Design review of a minibinder against an acetyltransferase from Bacilli

Target acetyltransferase sequence: MDYVINNLLPSHEALQELYLSVGWHIYVARNKNMQLLLKNAYTYVTAWHDEQLIGLCRVISDGLTIAYIQDILIRPEFQNKGLGSHLIKDISQQLEGMRQIVLITDATSETIAFYKANQLKVLDE

Starting minibinder sequence: SLERRLLRAFREKFEALKAAARERGESLIVTVFLRDDDDGNPILEFEFRVGSRSRRLTIPADEFLDDETGDEAMAEILAWVRQ

A model of the two together, with the target as the first chain:
């Protein structure tokens, strides 16, 4: 499968579509400008197929000691094709030197297994 | 905006590369980061991957978007894909 990973800022509409595709309707309902989620992030990476935004990963951090991976989203039709691991690899390389990289998740078994396989510390909430 | 122009250019300029990769039974994976150089000018850092092979390209964003210099750079990558 062809895809492009970059750090370009998606449009508000592309972000709405991605978040809706994974069922995160509250993010869309509460945010008039979805781009601020990325503009205010410490870093992010996005994934694209034929100009369609198909995934993203964004990070909150002080830039020094700890980083929180806040969102990892992949459109359902592109899941289980190695893209999630690629996004995490890119993010992990950008965060090299951080003392701790943390993901806060709603603790489904599939979610926890995925992050543990990528050597991330999981905090259940 | 620069980002929208780049996204359109990526789609347009990568089509031949994707087709050439498919002729070899492979997918094209591109990683590209936009950053500023020391003078504040935008530059693109590419990694093109076809199977186990990869090729890097660093190019100013304005040169990538320019038809002459950008198409020349893509022709070099295309030749590499076809090797």
């Amino acid at each position: 499968m062809d895809y492009v990973i970059n750090n370009l800022l998606p449009s508000h509409e592309a972000l709405q579509e991605l978040y809706l595709s994974v069922g995160w309707h509250i993010y869309v309902a509460r945010n008039k400008n979805m781009q601020l989620l990325l503009k205010n992030a410490y870093t992010y990476v996005t994934a694209w197929h034929d100009e369609q935004l198909i995934g993203l990963c964004r990070v909150i951090s002080d830039g020094l000691t700890i980083a929180y991976i806040q969102d990892i989203l992949i459109r359902p039709e592109f899941q289980n094709k190695g893209l999630g691991s690629h996004l995490i690899k890119d993010i992990s390389q950008q965060l090299e030197g951080m003392r701790q990289i943390v993901l806060i998740t709603d603790a489904t078994s599939e979610t926890i297994a995925f992050y543990k396989a990528n050597q991330l510390k999981v905090l259940d909430e | 905006s620069l980002e929208r122009r780049l996204l359109r250019a990526f789609r347009e300029k990568f089509e031949a590369l994707k087709a050439a990769a498919r002729e070899r039974g492979e997918s094209l994976i591109v990683t590209v980061f936009l950053r500023d150089d020391d003078d504040g000018n935008p530059i693109l850092e590419f990694e093109f991957r076809v199977g186990s092979r990869s090729r890097r390209l660093t190019i100013p964003a304005d040169e990538f978007l320019d038809d002459e210099t950008g198409d020349e750079a893509m022709a070099e990558i295309l030749a590499w894909v076809r090797q």

All structures and binding effects described here were computed, and none was measured.

Candidate 1 carried p.Ser27Glu in a binder loop, where the serine lay against target Met1 and hydrogen-bonded to its backbone. The change was a predicted loss for binding, and the starting design remained the reference. The variant could not be placed reliably on the target. Losing the small hydroxyl side chain may have loosened the hold on the target's N-terminus.

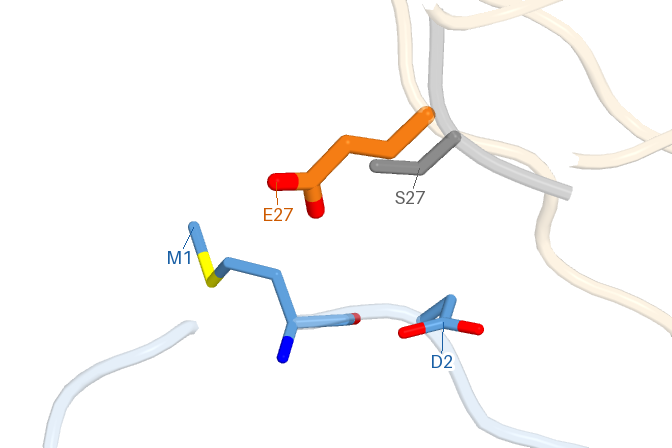
Binder change p.Ser27Glu near target Met1 and Asp2, with the old side chain in gray, the new one in orange and target residues in blue. Here and below, any dashes link polar atoms that lie close in one sampled model; some don't hold up in repeat predictions, and the text doesn't count them.

Candidate 2 made p.Lys18Ala in the binder's first helix. The lysine had rested against target Asp2 and formed a salt bridge with target Asp50. With this change, binding would probably be severely compromised. The modelled complex was uncertain, but alanine has neither the reach nor the positive charge to serve those acidic residues, which likely mattered.

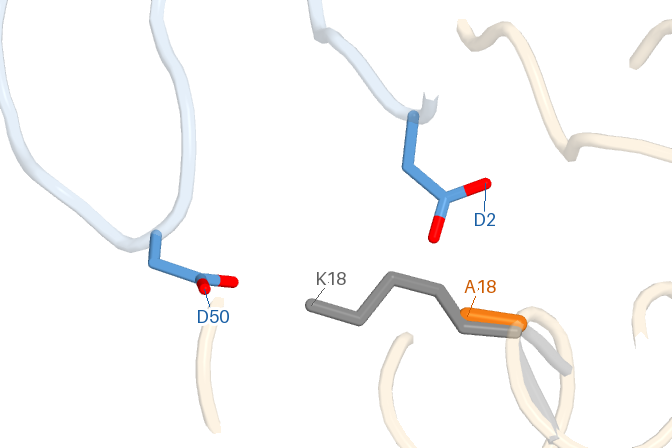
Binder change p.Lys18Ala, laid onto the earlier design's pose, with target Asp2 and Asp50.

Candidate 3 tested p.Glu15Arg, on the same helix, where the glutamate sat close to the like charge of target Asp50. This binder was predicted to bind more strongly than the reference and took its place. Arg15 made no persistent contact with the target, so the benefit probably came from replacing a repulsive charge with one suited to an acidic neighborhood.

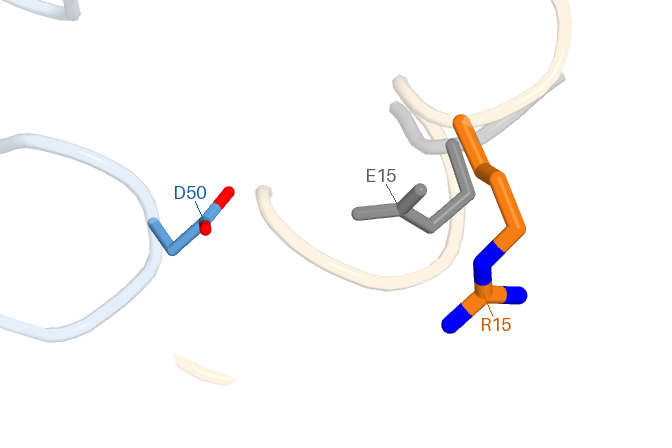
Binder change p.Glu15Arg beside target Asp50.

Candidate 4 combined p.Phe10Met and p.Ser27Pro. Binder Phe10 had leaned on target Leu8 from the helix, and Ser27 had held target Met1. The pair was a large predicted loss for binding. Met10 only grazed target Val4, Asn6 and Leu8, while Pro27 touched Met1 and Asp2 without the hydrogen bond. Either the looser packing or the missing hydroxyl could have been responsible.

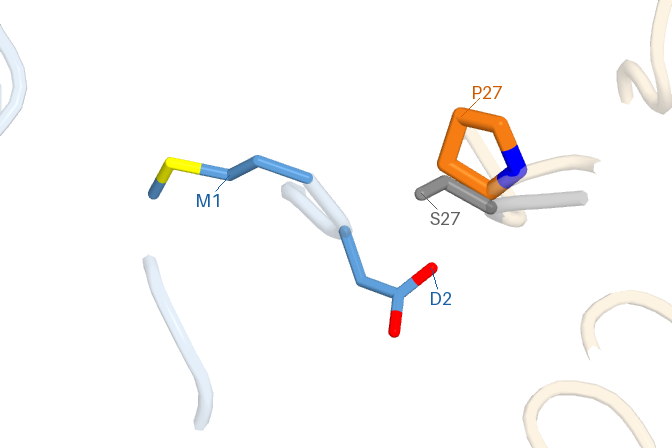
Binder change p.Ser27Pro with target Met1 and Asp2.

Candidate 5 made p.Phe33Leu and p.Leu34Ile in the binder's first strand, which paired with the target's N-terminal strand. Phe33 had covered target Asn7 and Val45, and Leu34 had touched Leu8 while its backbone hydrogen-bonded to Asn7. Binding would probably be greatly weakened by these changes. Ile34 kept the hydrogen bond and met Asn7 and Leu8, but Leu33 left Val45 and only brushed Asn7. The missing ring was a plausible cause, though it was not isolated.

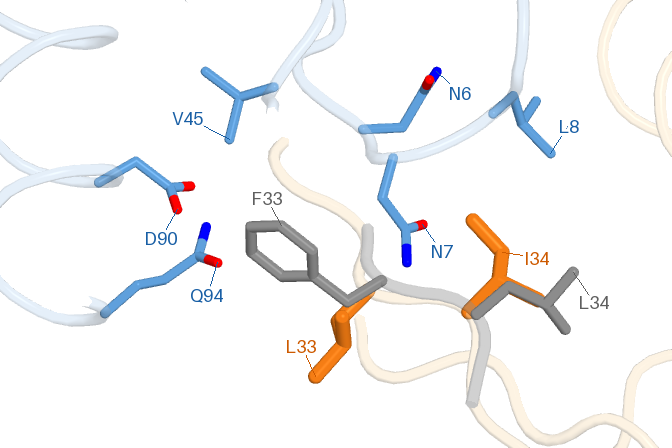
Binder changes p.Leu34Ile and p.Phe33Leu with target Asn7, Leu8, Val45 and their neighbors.

Candidate 6 evaluated p.Leu34Phe alone, replacing the binder leucine that met target Asn7 and Leu8. This binder was predicted to bind far more weakly than the reference. Phe34 touched both residues, but the backbone hydrogen bond to Asn7 disappeared, as did the contact between binder Phe33 and Asn7. The bulkier side chain probably pushed this end of the strand out of position.

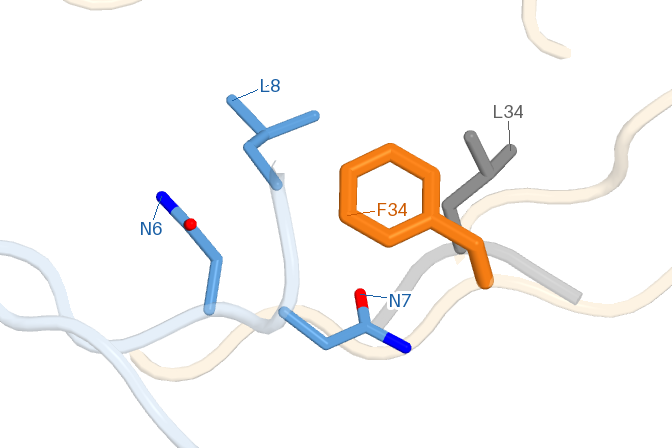
Binder change p.Leu34Phe with target Asn6, Asn7 and Leu8.

Candidate 7 carried p.Ile29Phe near the other end of that binder strand, where the isoleucine lay against target Tyr3. It was a major loss for predicted binding. The ring kept Tyr3 and reached target His86, but binder Ser27 lost its packing against Met1 and binder Leu28 its backbone hydrogen bond with Tyr3. The added contact apparently came at the expense of strand pairing.

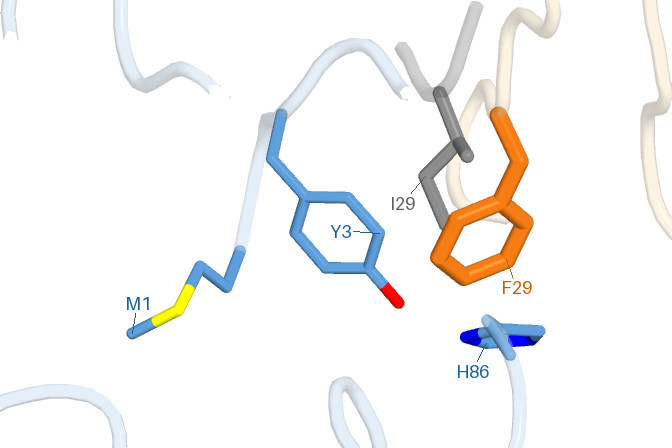
Binder change p.Ile29Phe among target Met1, Tyr3 and His86.

Candidate 8 paired p.Leu6Ala with p.Phe33Met. Binder Leu6 had touched target Leu8 from the helix, and Phe33 had covered Asn7 and Val45. If both changes were made, binding would probably be badly compromised. Ala6 fell out of contact, while Met33 met target Asn6, Asn7 and Val45. Binder Phe10 gained target Val4, but binder Leu7 lost Trp48, Val30 lost Val4, and Leu28 lost its backbone bond with Tyr3. This suggested a broad shift in the interface, attributable to neither change alone.

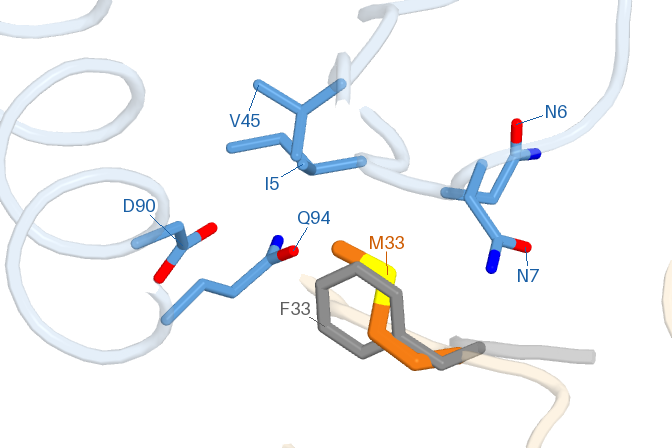
Binder change p.Phe33Met with target Asn6, Asn7, Val45 and nearby residues.

Candidate 9 evaluated p.Arg22Asn with p.Ile29Val. Binder Arg22, on the helix, had formed a salt bridge with target Asp2, and Ile29 had lain against Tyr3. Predicted binding was much weaker than that of the reference. Asn22 scarcely reached Asp2, Val29 still met Tyr3, and binder Arg49 came near the like charge of target Lys89. The lost salt bridge, the shorter strand residue and the new repulsion could all have contributed.

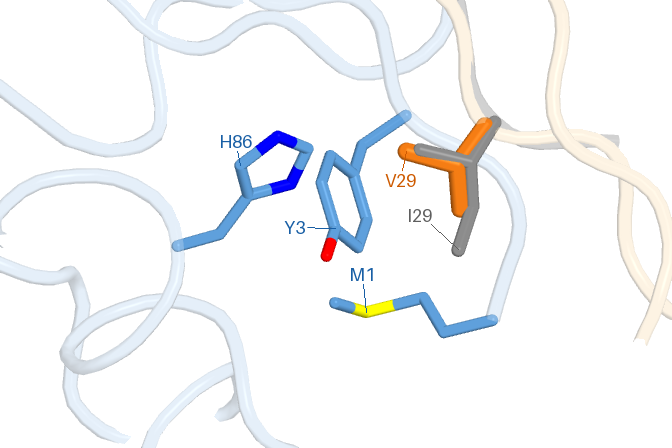
Binder change p.Ile29Val with target Met1, Tyr3 and His86.

Candidate 10 introduced p.Phe33Trp and p.Leu34Tyr, at the binder positions that met target Asn7, Val45 and Leu8. Together they were a large predicted loss for binding. No dependable arrangement of the complex emerged. Crowding seemed likely, given that phenylalanine at position 34 had already disturbed the strand.

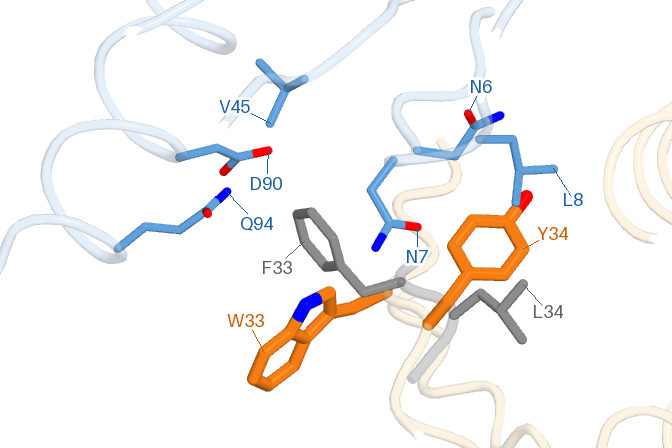
Binder changes p.Leu34Tyr and p.Phe33Trp, laid onto the earlier design's pose, around target Asn7, Leu8 and Val45.

Candidate 11 made p.Glu3Phe near the start of the binder helix. The glutamate had touched target Leu8 and Leu9 and hydrogen-bonded to the Leu9 backbone. This change would probably impair binding severely. The variant's placement was unresolved, but a phenyl ring cannot replace that hydrogen bond, however well it might seem to suit the nearby leucines.

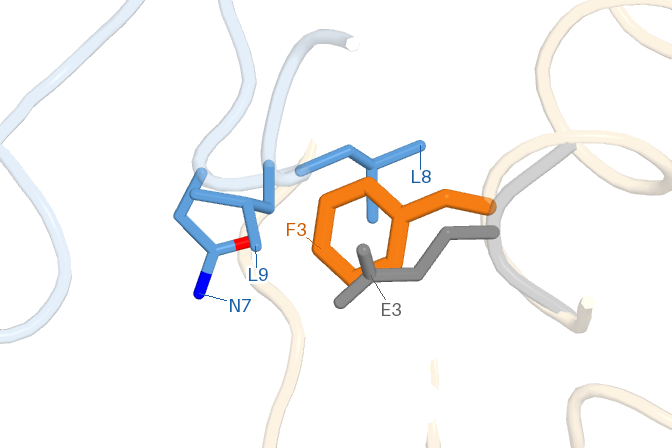
Binder change p.Glu3Phe, laid onto the earlier design's pose, with target Asn7, Leu8 and Leu9.

Candidate 12 tested p.Arg11Phe with p.Leu34Ile. Binder Arg11, on the helix, had formed a salt bridge with target Glu51, and Leu34 had met Asn7 and Leu8. This binder was expected to bind more weakly than the reference. Phe11 lay against target Asp50 and Glu51, and Ile34 preserved the leucine's contacts. A hydrophobic ring is a poor partner for carboxylates, but the altered branching at position 34 may also have carried a cost.

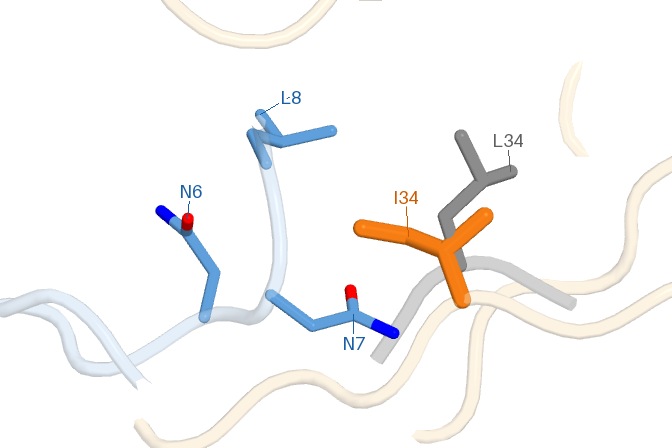
Binder change p.Leu34Ile with target Asn6, Asn7 and Leu8.

Candidate 13 carried p.Lys13Arg, at a binder helix position with no lasting target contact. It was a predicted gain for binding and became the reference. Arg13 also stayed clear of the target. Binder Phe33 picked up target Asn6, while binder Leu6 and Leu7 lost Leu8 and Trp48, respectively. These shifts did not explain the gain.

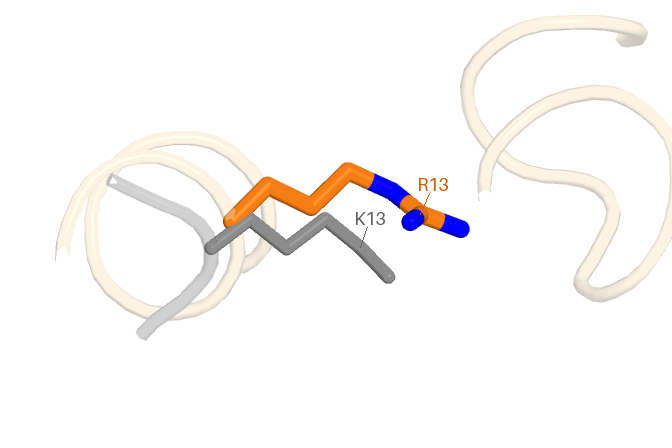
Binder change p.Lys13Arg, with no target residue close enough to be drawn.

Candidate 14 combined p.Glu3Asp and p.Arg11Gly. Binder Glu3 had touched target Leu8 and hydrogen-bonded to the Leu9 backbone, and Arg11 had paired with Glu51. With both changes, binding would probably be improved, so this became the reference. Asp3 kept the hydrogen bond and lay against both leucines, whereas Gly11 hardly reached Glu51. Binder Leu6 and Leu7 regained target Leu8 and Trp48. The helix may have seated more closely, though neither change could be credited separately. The Arg11 salt bridge was evidently dispensable in this setting.

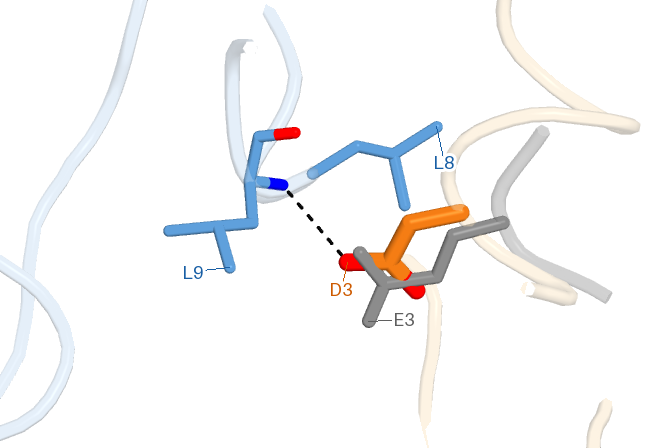
Binder change p.Glu3Asp with target Leu8 and Leu9.

Candidate 15 evaluated p.Ile29Met, replacing the binder isoleucine beside target Tyr3. This binder was predicted to bind much more weakly than the reference. Met29 still touched Tyr3, so the contacts offered no explanation. Isoleucine's beta-branching favors strand geometry, which methionine and phenylalanine may both have supported less well. Valine shares that branching but is smaller, and had been tried only alongside another change.

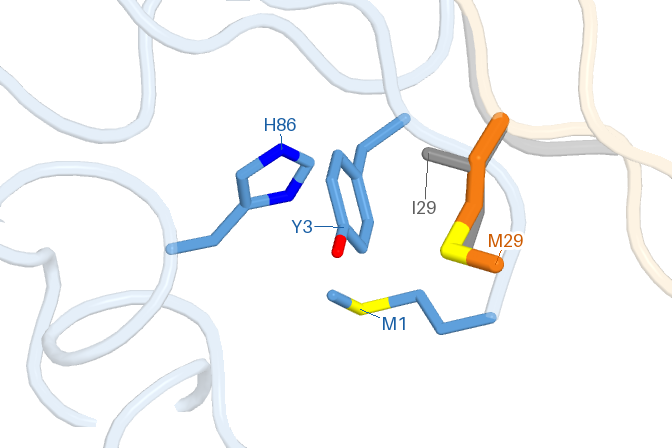
Binder change p.Ile29Met with target Met1, Tyr3 and His86.

Candidate 16 made p.Leu7Met, where the binder's helical leucine rested against target Leu8 and Trp48. The change was predicted to be essentially binding-neutral and was not carried forward. Met7 kept both partners, suggesting that this spot accepted another flexible hydrophobic side chain of similar size.

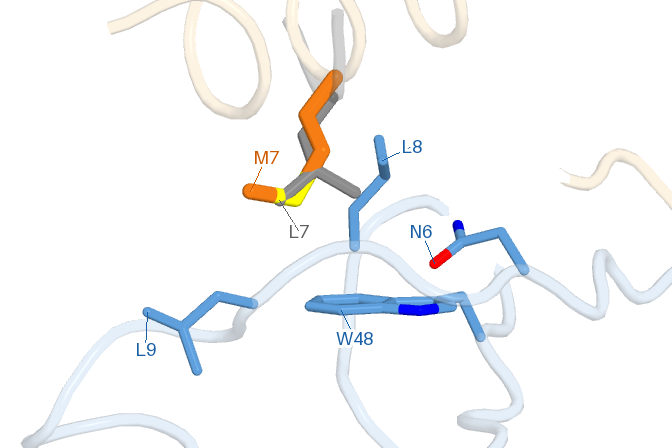
Binder change p.Leu7Met with target Leu8, Trp48 and their neighbors.

Candidate 17 paired p.Phe10Met with p.Thr31Pro. Binder Phe10 had leaned on target Leu8, and Thr31, in the strand, had hydrogen-bonded to target His86. Binding would probably suffer heavily from these changes. Met10 again only skimmed target Val4, Asn6 and Leu8, and Pro31 made faint contact with Ile5 and His86. Binder Ser27 lost target Asp2, and Phe33 lost Val45 and Asp90. Proline lacks a hydroxyl and fits strands poorly, so it may have distorted this one, although Met10 could have shared the blame.

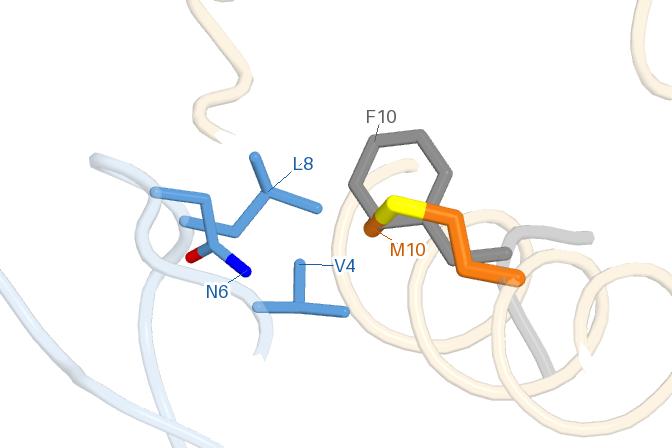
Binder change p.Phe10Met with target Val4, Asn6 and Leu8.

Candidate 18 tested p.Val30Phe with p.Phe33Asp. Binder Val30 had touched target Val4 and made backbone hydrogen bonds with Tyr3 and Ile5, while Phe33 had covered Asn7, Val45 and Asp90. This binder was expected to bind far more weakly than the reference, and its position on the target was uncertain. A ring at position 30 may have crowded the paired strands, and Asp33 would have set a negative charge beside hydrophobic Val45 and acidic Asp90.

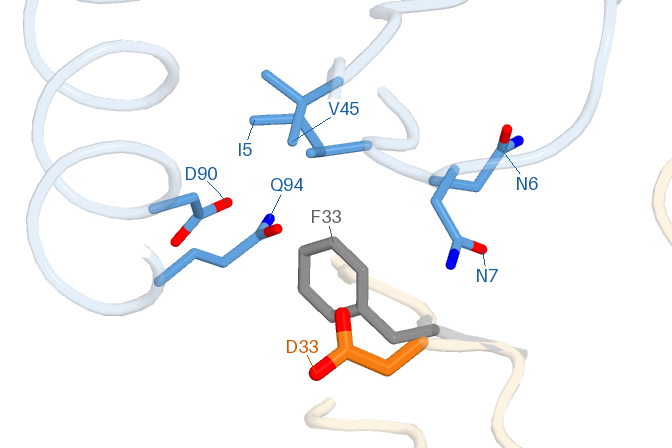
Binder change p.Phe33Asp, laid onto the earlier design's pose, with target Asn7, Val45, Asp90 and nearby residues.

The best design overall was candidate 14, carrying p.Glu3Asp, p.Arg11Gly, p.Lys13Arg and p.Glu15Arg. Its predicted binding was far better than that of the starting design, and its interface was modelled with confidence. In this complex, binder Arg15 formed a salt bridge with target Glu51, the former partner of Arg11.

Final minibinder sequence: SLDRRLLRAFGERFRALKAAARERGESLIVTVFLRDDDDGNPILEFEFRVGSRSRRLTIPADEFLDDETGDEAMAEILAWVRQ

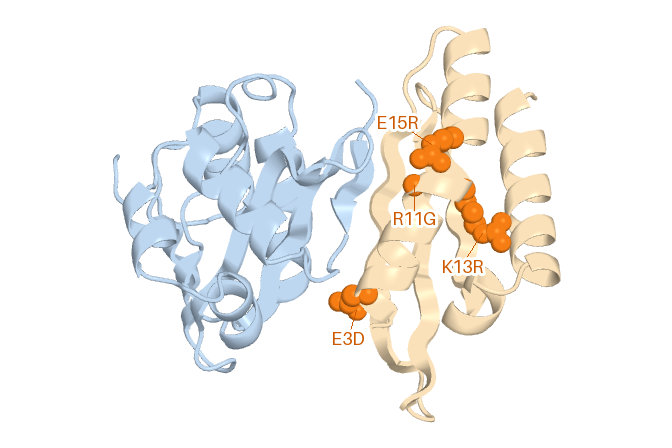
The whole final complex, with the target in pale blue, the binder in pale orange and side chains that differ from the start as orange spheres.

For this target, the predictions favored an undisturbed binder strand from Leu28 to Leu34, hydrogen-bonded through its backbone along target Asp2 to Asn7. Its preferred side chains were Ile29 against Tyr3, compact Val30 against Val4, Thr31 bonding to His86, aromatic Phe33 over Asn7, Val45 and Asp90, and Leu34 against Leu8, with Ser27 holding Met1 just ahead of the strand. The evidence for positions 30, 31 and 33 came only from paired changes.

On the binder helix, the predictions favored hydrophobic Leu6, Leu7 and Phe10 around target Leu8, with methionine tolerated at position 7 beside Trp48, and an acidic residue at position 3 bonding to the Leu9 backbone. They also favored positive charge at binder positions 15, 18 and 22, facing target Asp2, Asp50 and Glu51, while position 11 could do without it. The things to avoid were negative charge near that acidic patch, removal of Lys18, loss of the hydrogen-bonding side chains at positions 3 and 27, and proline or added bulk in the pairing strand.